Designing a minibinder against cell division protein ZipA

Target, ZipA from Pseudomonadota: MAQEFKAPDMIVTVRLTGRGSATFGGESLLLALQAEGLRHGQFGIFHRHDSADEAQVLFSVASLAEPGSFDLSSMSAMRFPGVSIFLTIPGPRDALTAFDAMLSTAHALATSLDGELLDEHGSRLSIQRERFLREEVIQLRHRRPAS

Starting binder: SVDALFQKYQVEAIISAIIFQFERREILKKLSTPEEEQKLKDLEERFKKKLEEFDKIFKELEKLRQ

In silico complex, binder last:
């Protein structure tokens, strides 16, 4: 089947940063990402692959420091201001399932690294903000432009 | 392949936008000085140029699909 090129309808992103001006140690970050089932791969960033189809990516994690990728050979010796955790819609799975998995992982990482979750605007990711984003994902699935 | 290149540049564009918004917010948190205002203008100009480059790349990839 020929693939179709299309810009994503929506990009959902949250950020994980250290509290205040704290940074994450690269070794701690790497271990936390691996503990959450994320693997370094395409584009030099981490991905959560679909367990049913390892070719499919549910969501990804990029560094907030330029260039956004991770060099595994030096990562453990570096410090990071934070990471972005993101997915695109449409994706290989139901968008709501991917969104819930992404947020679950984001919360686990924040706990493991003693960090803070922020929305795409840099404001604290409140439970109300999460519910708003979840509703947008639901509405996009039902309101897809046809004409 | 064209599909692989499209995916690559989509991801790079997403990452670029994420980093831009993070850096922009960090500058805006501080009290404004002429030096910090210049840093913001420089950052915005660099991102505008990146967006123009991505737009050209995507347009070229669309042509190759057809």
């Amino acid at each position: 089947m020929a693939q179709e090129f299309k810009a994503p309808d929506m990009i959902v992103t949250v950020r994980l940063t250290g509290r205040g001006s704290a940074t994450f140690g690269g070794e701690s970050l790497l271990l936390a990402l691996q503990a959450e089932g994320l693997r370094h791969g395409q584009f030099g960033i981490f991905h959560r692959h679909d367990s049913a189809d390892e070719a499919q990516v549910l969501f990804s994690v990029a560094s907030l420091a330029e260039p956004g990728s991770f060099d595994l050979s030096s990562m453990s010796a570096m410090r990071f201001p934070g990471v972005s955790i993101f997915l695109t819609i449409p994706g290989p799975r139901d968008a709501l399932t991917a969104f819930d998995a992404m947020l679950s992982t984001a919360h686990a990482l924040a706990t493991s690294l003693d960090g803070e979750l922020l929305d795409e605007h840099g404001s604290r990711l409140s439970i109300q903000r999460e519910r708003f984003l979840r509703e947008e994902v639901i509405q996009l699935r039902h309101r897809r432009p046809a004409s | 392949s064209v599909d692989a290149l499209f995916q690559k540049y989509q991801v790079e564009a997403i990452i670029s936008a994420i980093i831009f918004q993070f850096e922009r917010r960090e500058i805006l948190k501080k009290l404004s000085t002429p030096e910090e205002e210049q840093k913001l203008k420089d950052l915005e100009e660099r991102f505008k140029k990146k967006l123009e480059e991505f737009d050209k790349i995507f347009k070229e990839l669309e042509k190759l699909r057809q």

All structures here are models of the target-binder complex, and all binding outcomes are predicted from them, not measured.

1. The starting binder is the first reference. In its first helix, Q10 grazes target K6, A7 and P8, I18 rests on target S84 and F86, I19 meets target L64 and E66, and Q21 hydrogen-bonds to target R15. What does Q10V/I18Y/I19R/Q21I do? Result: The variant is computed to be unfavorable and has no reliable binding pose. Replacing both isoleucines may disrupt their fit, but no single mutation can be blamed.

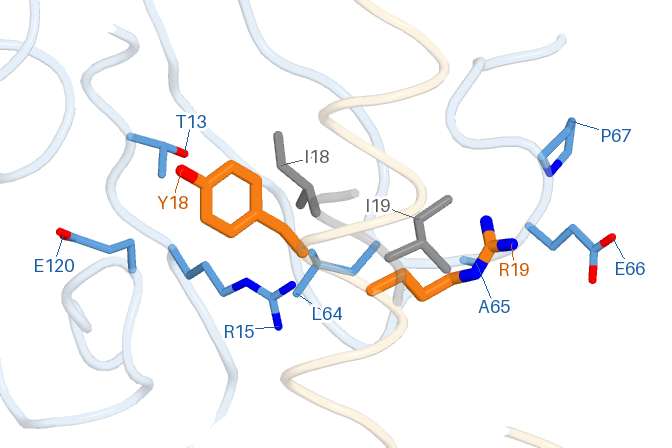
Binder mutations I18Y and I19R with target T13, R15, L64 and E66, with old side chains gray, new ones orange and target residues blue. These views use one predicted model apiece and draw its polar contacts as dashes; the description keeps to bonds found in a majority of the models.

2. Binder D3 has no lasting contact, Q7 lies against target F43, I14 against target I11 and F86, and I15 against target I45 and A62. How does D3S/Q7V/I14L/I15L fare? Result: It is computed to be unfavorable, with no dependable placement. Leucine branches differently from isoleucine, so shape may matter here, though the other mutations could be responsible.

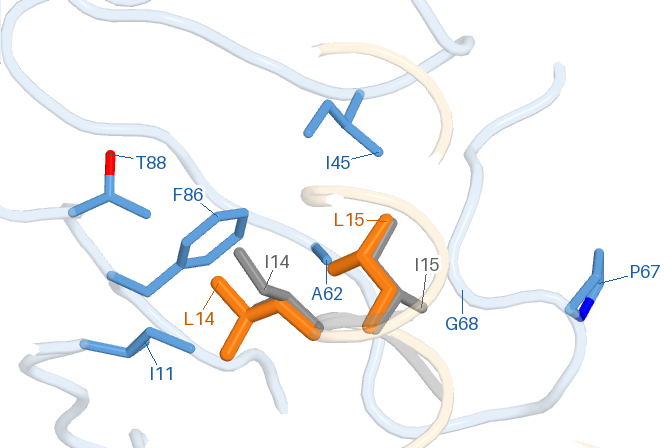
I15L and I14L, laid onto the earlier design's pose, with target I11, I45, A62 and F86.

3. Binder V2 makes no steady contact, F6 touches target F5, K8 touches target F43, and Q21 bonds to target R15. What follows from V2F/F6K/K8Y/Q21E? Result: The combination is computed to be unfavorable, and its pose is uncertain. Losing the aromatic pairing at binder position 6 is one possible cause.

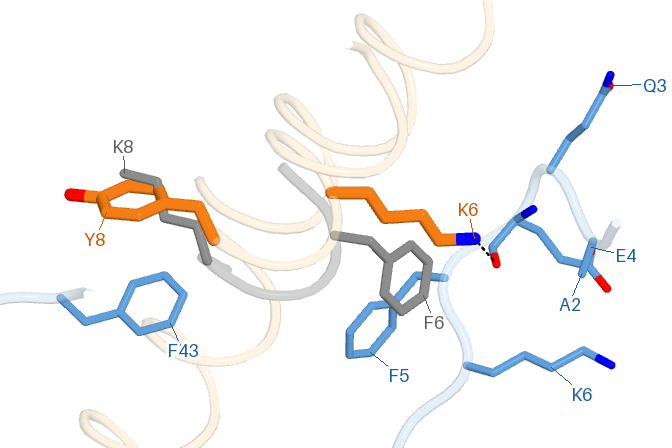
F6K and K8Y with target F5 and F43.

4. Binder Q10 only skims target K6, A7 and P8. What is the effect of Q10F? Result: This mutation is computed to be strongly favorable, and the variant becomes the reference. F10 nestles against target F5, P8 and I11. Binder Q7 also reaches target F5, while binder D3 touches target E4 and hydrogen-bonds to the F5 backbone. The ring probably fills a nonpolar patch and helps settle the target's N-terminal loop against the helix.

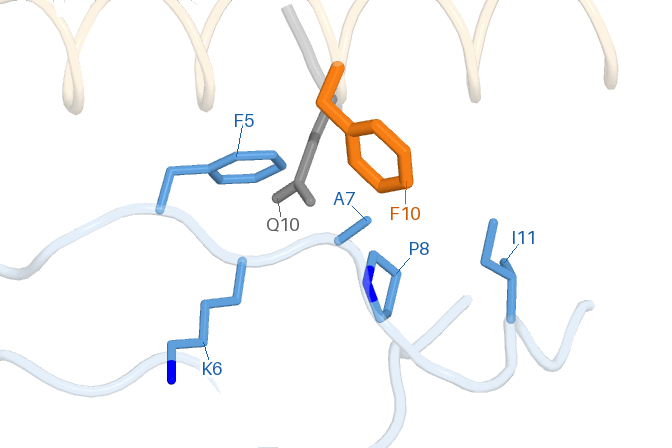
Q10F with target F5, P8 and I11.

5. In this reference, binder Q21 just brushes target R15. How does Q21L compare? Result: The swap is computed to be unfavorable. L21 is equally distant from real engagement with R15, so the contacts do not explain the loss.

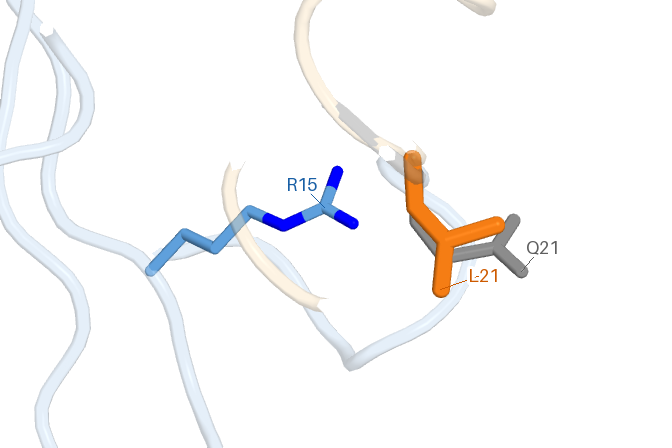
Q21L with target R15.

6. Binder F22 sits against target L64 and P81. What happens with F22A? Result: It is computed to be strongly unfavorable. A22 merely grazes target R15, and binder I15 loses target I45. A methyl group evidently cannot reach the nonpolar surface the ring covered, and the helix may shift as a consequence.

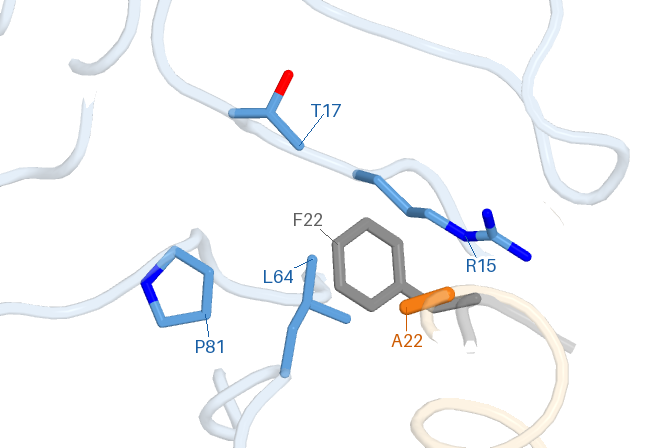
F22A with target R15, T17, L64 and P81.

7. Binder K8 touches target F43, I19 target L64 and E66, and F22 target L64 and P81, while R25 hydrogen-bonds to the target backbone at H121 and G122. What does K8I/I19L/F22M/R25D do? Result: The set is computed to be strongly unfavorable, leaving no trustworthy pose. Removing the F22 ring again is a plausible contributor, as is exchanging arginine's hydrogen-bond donors for an acid.

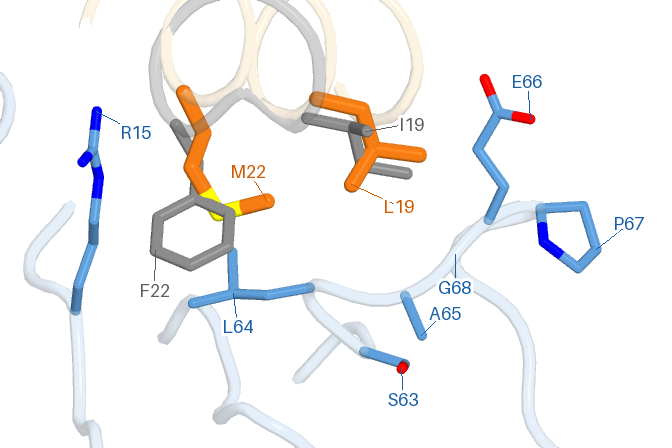
I19L and F22M with target R15, L64 and E66.

8. Binder S1, at the tip of the chain, has no regular partner on the target. What about S1Y? Result: The mutation is computed to be strongly unfavorable. Y1 finds no partner either, and the contacts offer no explanation.

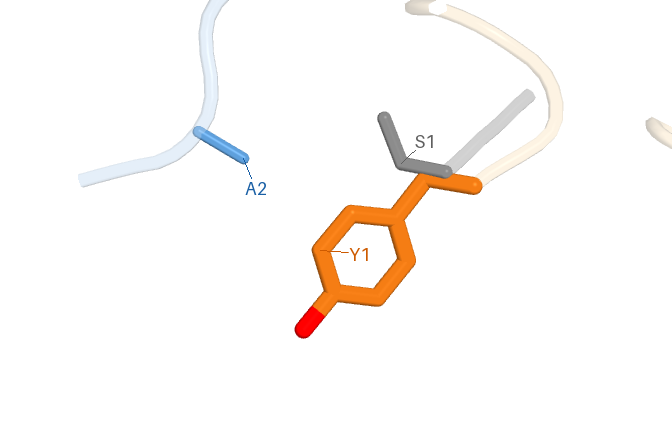
S1Y with target A2.

9. Binder Q21 still makes only glancing contact with target R15. How does Q21K fare? Result: It is computed to be about neutral, so the reference stays. K21 lightly touches target R15 and E120, presumably too loosely for its charge to matter much.

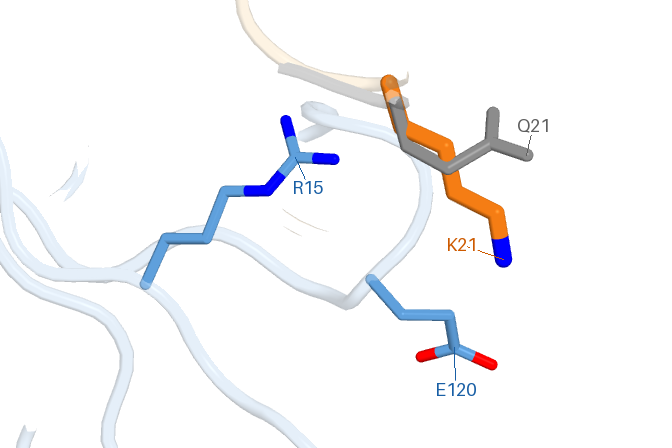
Q21K with target R15 and E120.

10. Binder D3 lies along target Q3 and E4 and bonds to the F5 backbone, Q7 touches target F5 and F43, and I18 touches target S84. What does D3N/Q7F/I18N bring? Result: Together these are computed to be favorable and become the reference. N3 bonds to the backbone of target Q3 and F5, F7 contacts both target phenylalanines, and N18 hydrogen-bonds to target R15. Binder F22 gains target T17, binder R65 gains target E4, and binder E23 no longer sits near the like-charged target E66. Aromatic packing and better polar pairing may both help, but their shares cannot be separated.

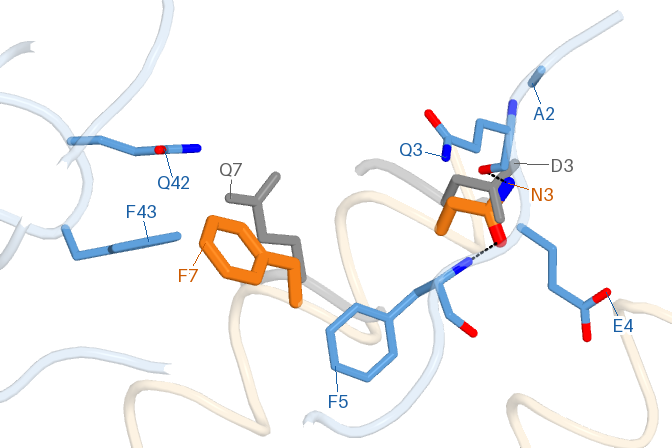
D3N and Q7F with target Q3, E4, F5 and F43.

11. Binder N3 bonds to the target's N-terminal backbone, F6 touches target F5, F10 covers target F5, P8 and I11, and R25 bonds to the backbone of target G122. What comes of N3V/F6S/F10I/R25S? Result: This variant is computed to be unfavorable. V3 and S25 lack those hydrogen bonds, I10 misses target I11, and binder F7 loses target F5. Binder V11 gains target F86 and binder R65 gains target F5, apparently too little to offset the smaller side chains.

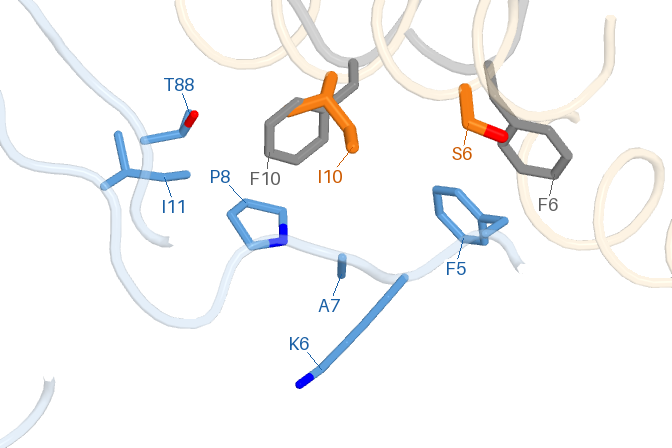
F10I and F6S with target F5, P8 and I11.

12. Binder I14 rests on target I11 and F86. How does I14Y compare? Result: Tyrosine here is computed to be unfavorable. Y14 keeps both partners and hydrogen-bonds to target T13, while binder Q21 and R25 gain bonds to target R15 and the H121 backbone. However, binder N18 loses target S84. The larger ring may displace its neighbor, and extra hydrogen bonds do not guarantee a better prediction.

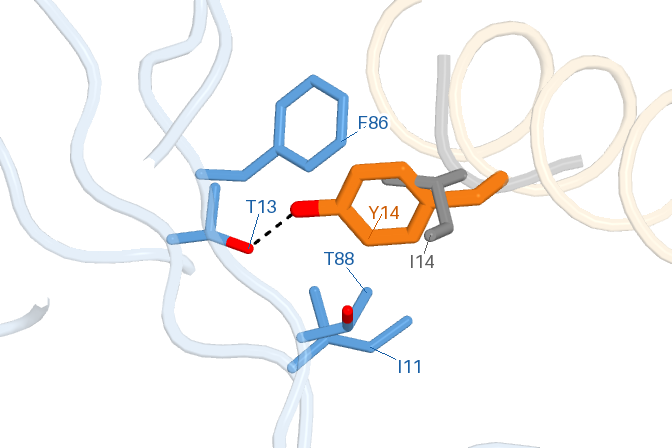
I14Y with target I11, T13 and F86.

13. Binder N3 bonds to the backbone of target Q3 and F5, N18 bonds to target R15 and touches S84, Q21 skims target R15, and S32 is a loop residue without steady contact. What does N3D/N18E/Q21L/S32K do? Result: The group is computed to be favorable and is carried forward as the reference. E18 forms a salt bridge with target R15 and hydrogen-bonds to target T13 and S84. L21 now leans on R15, D3 keeps the F5 backbone bond, K32 has no partner, and binder R65 loses its packing against target E4. A carboxylate suits arginine and hydroxyl neighbors, making E18 a likely, though unisolated, contributor. Q21L was unfavorable alone, so it may be offset here or may depend on its neighbors.

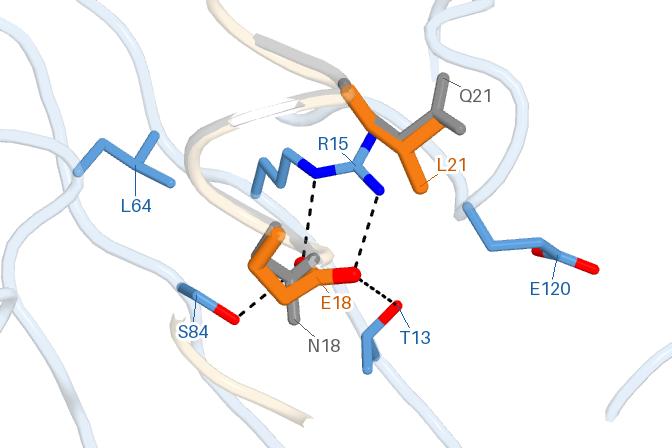
N18E and Q21L with target T13, R15 and S84.

14. Binder F10 covers target F5, P8 and I11, I19 meets target L64 and E66, and R25 lies on target L118 and G122, bonding to the latter's backbone. What follows from F10Q/I19V/R25Q? Result: These mutations are computed to be unfavorable. V19 keeps its partners, but Q10 misses target I11 and Q25 keeps only the backbone bond. Binder F7 moves from target F43 toward Q3 and E4, and binder E18 loses its bond to target T13. Reversing the earlier Q10F gain probably contributes.

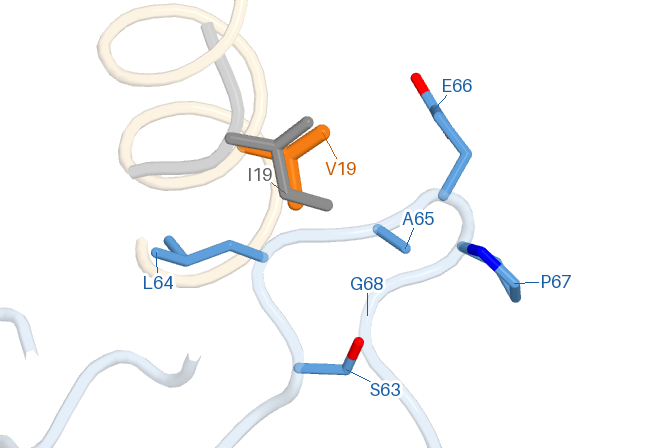
I19V with target L64 and E66.

15. Binder F10 occupies the target's F5, P8 and I11 patch, E18 pairs with target T13, R15 and S84, and K29 bonds to the backbone of target G20. How does F10L/E18R/K29N fare? Result: It is computed to be strongly unfavorable, and no credible pose emerges. Arginine at 18 would probably repel target R15, although the loss of F10 could also account for the outcome.

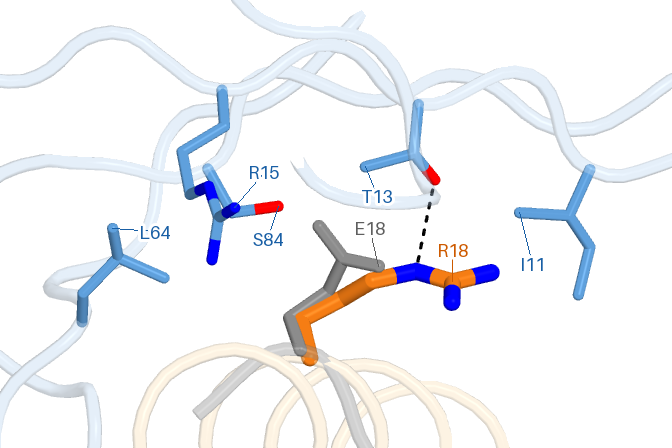
E18R with target T13, R15 and S84.

16. Binder F7 contacts target F5 and F43. What is the effect of F7Y? Result: The change is computed to be roughly neutral, and the reference keeps F7. Y7 has the same partners, suggesting that the ring does the work and the hydroxyl adds little.

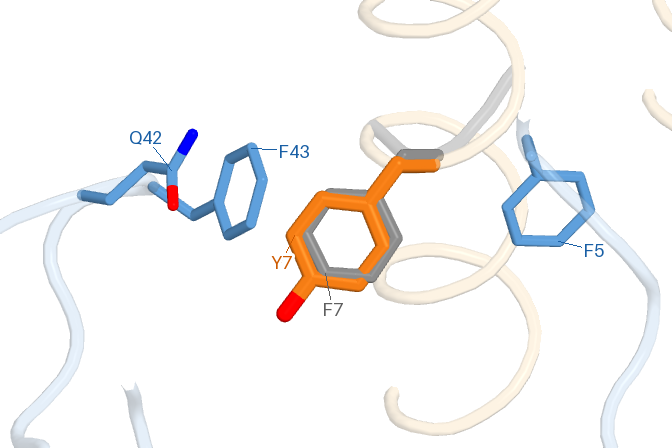
F7Y with target F5, Q42 and F43.

17. Binder F7 touches target F5 and F43, V11 target F43, and I19 target L64 and E66. R65, on the second helix, forms a salt bridge with target E4 and bonds to the F5 backbone. What does F7L/V11A/I19V/R65Y do? Result: The variant is computed to be strongly unfavorable. L7, A11 and V19 keep their partners, but Y65 only lies against target Q3, E4 and F5, and binder D3 loses its hold on E4 and F5. Thinner packing and a weaker grip on the N-terminal loop may both contribute.

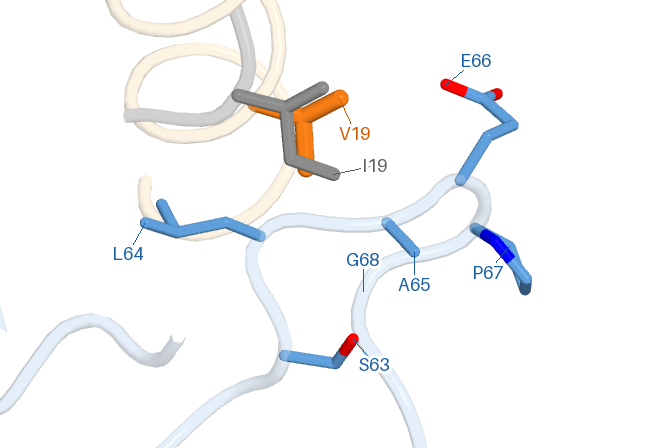
I19V with target L64 and E66.

18. Binder F10 covers target F5, P8 and I11, E26 grazes target G20, and K50, on the second helix, forms a salt bridge with target E66. What happens with F10L/E26P/K50I? Result: This set is computed to be strongly unfavorable, and the binder cannot be placed with confidence. The lost ring, the lost charge pair and a helix-breaking proline are all candidate causes.

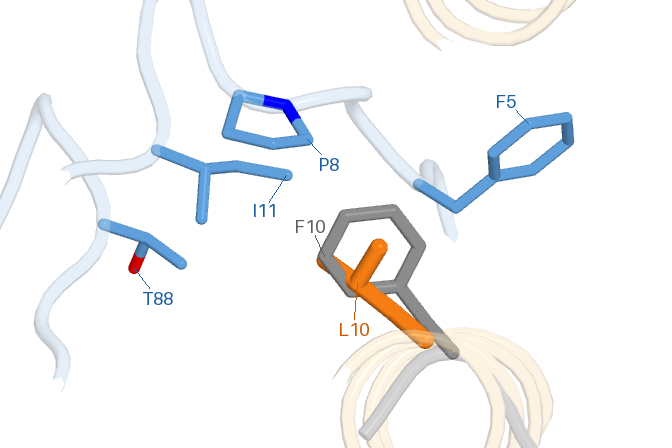
F10L with target F5, P8 and I11.

The best design is variant 13, which differs from the start by Q7F/Q10F/I18E/Q21L/S32K. It is computed to be far more favorable than the start, with a confidently modeled interface.

Final binder: SVDALFFKYFVEAIISAEIFLFERREILKKLKTPEEEQKLKDLEERFKKKLEEFDKIFKELEKLRQ

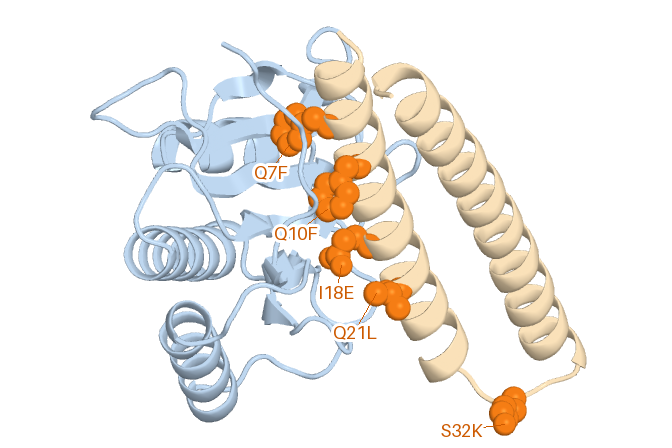
The whole final complex, with the target pale blue, the binder pale orange and side chains that differ from the start as orange spheres.

Against ZipA, the predictions favor a helix anchored by phenylalanines at binder position 10, against target F5, P8 and I11, and position 22, against target T17, L64 and P81. Single mutations support both. Between them, the best design keeps aliphatic side chains at 11, 14, 15 and 19, and either phenylalanine or tyrosine suits position 7, beside target F5 and F43.

On evidence from grouped mutations, the predictions also favor glutamate at binder position 18, facing target T13, R15 and S84, and keeping the polar contacts of binder D3, R25, K50 and R65 with the target's backbone and acidic residues. They argue against shrinking either anchor and against tyrosine at 1 or 14. A positive charge at 18 and proline at 26 are also suspect, though neither is tested alone.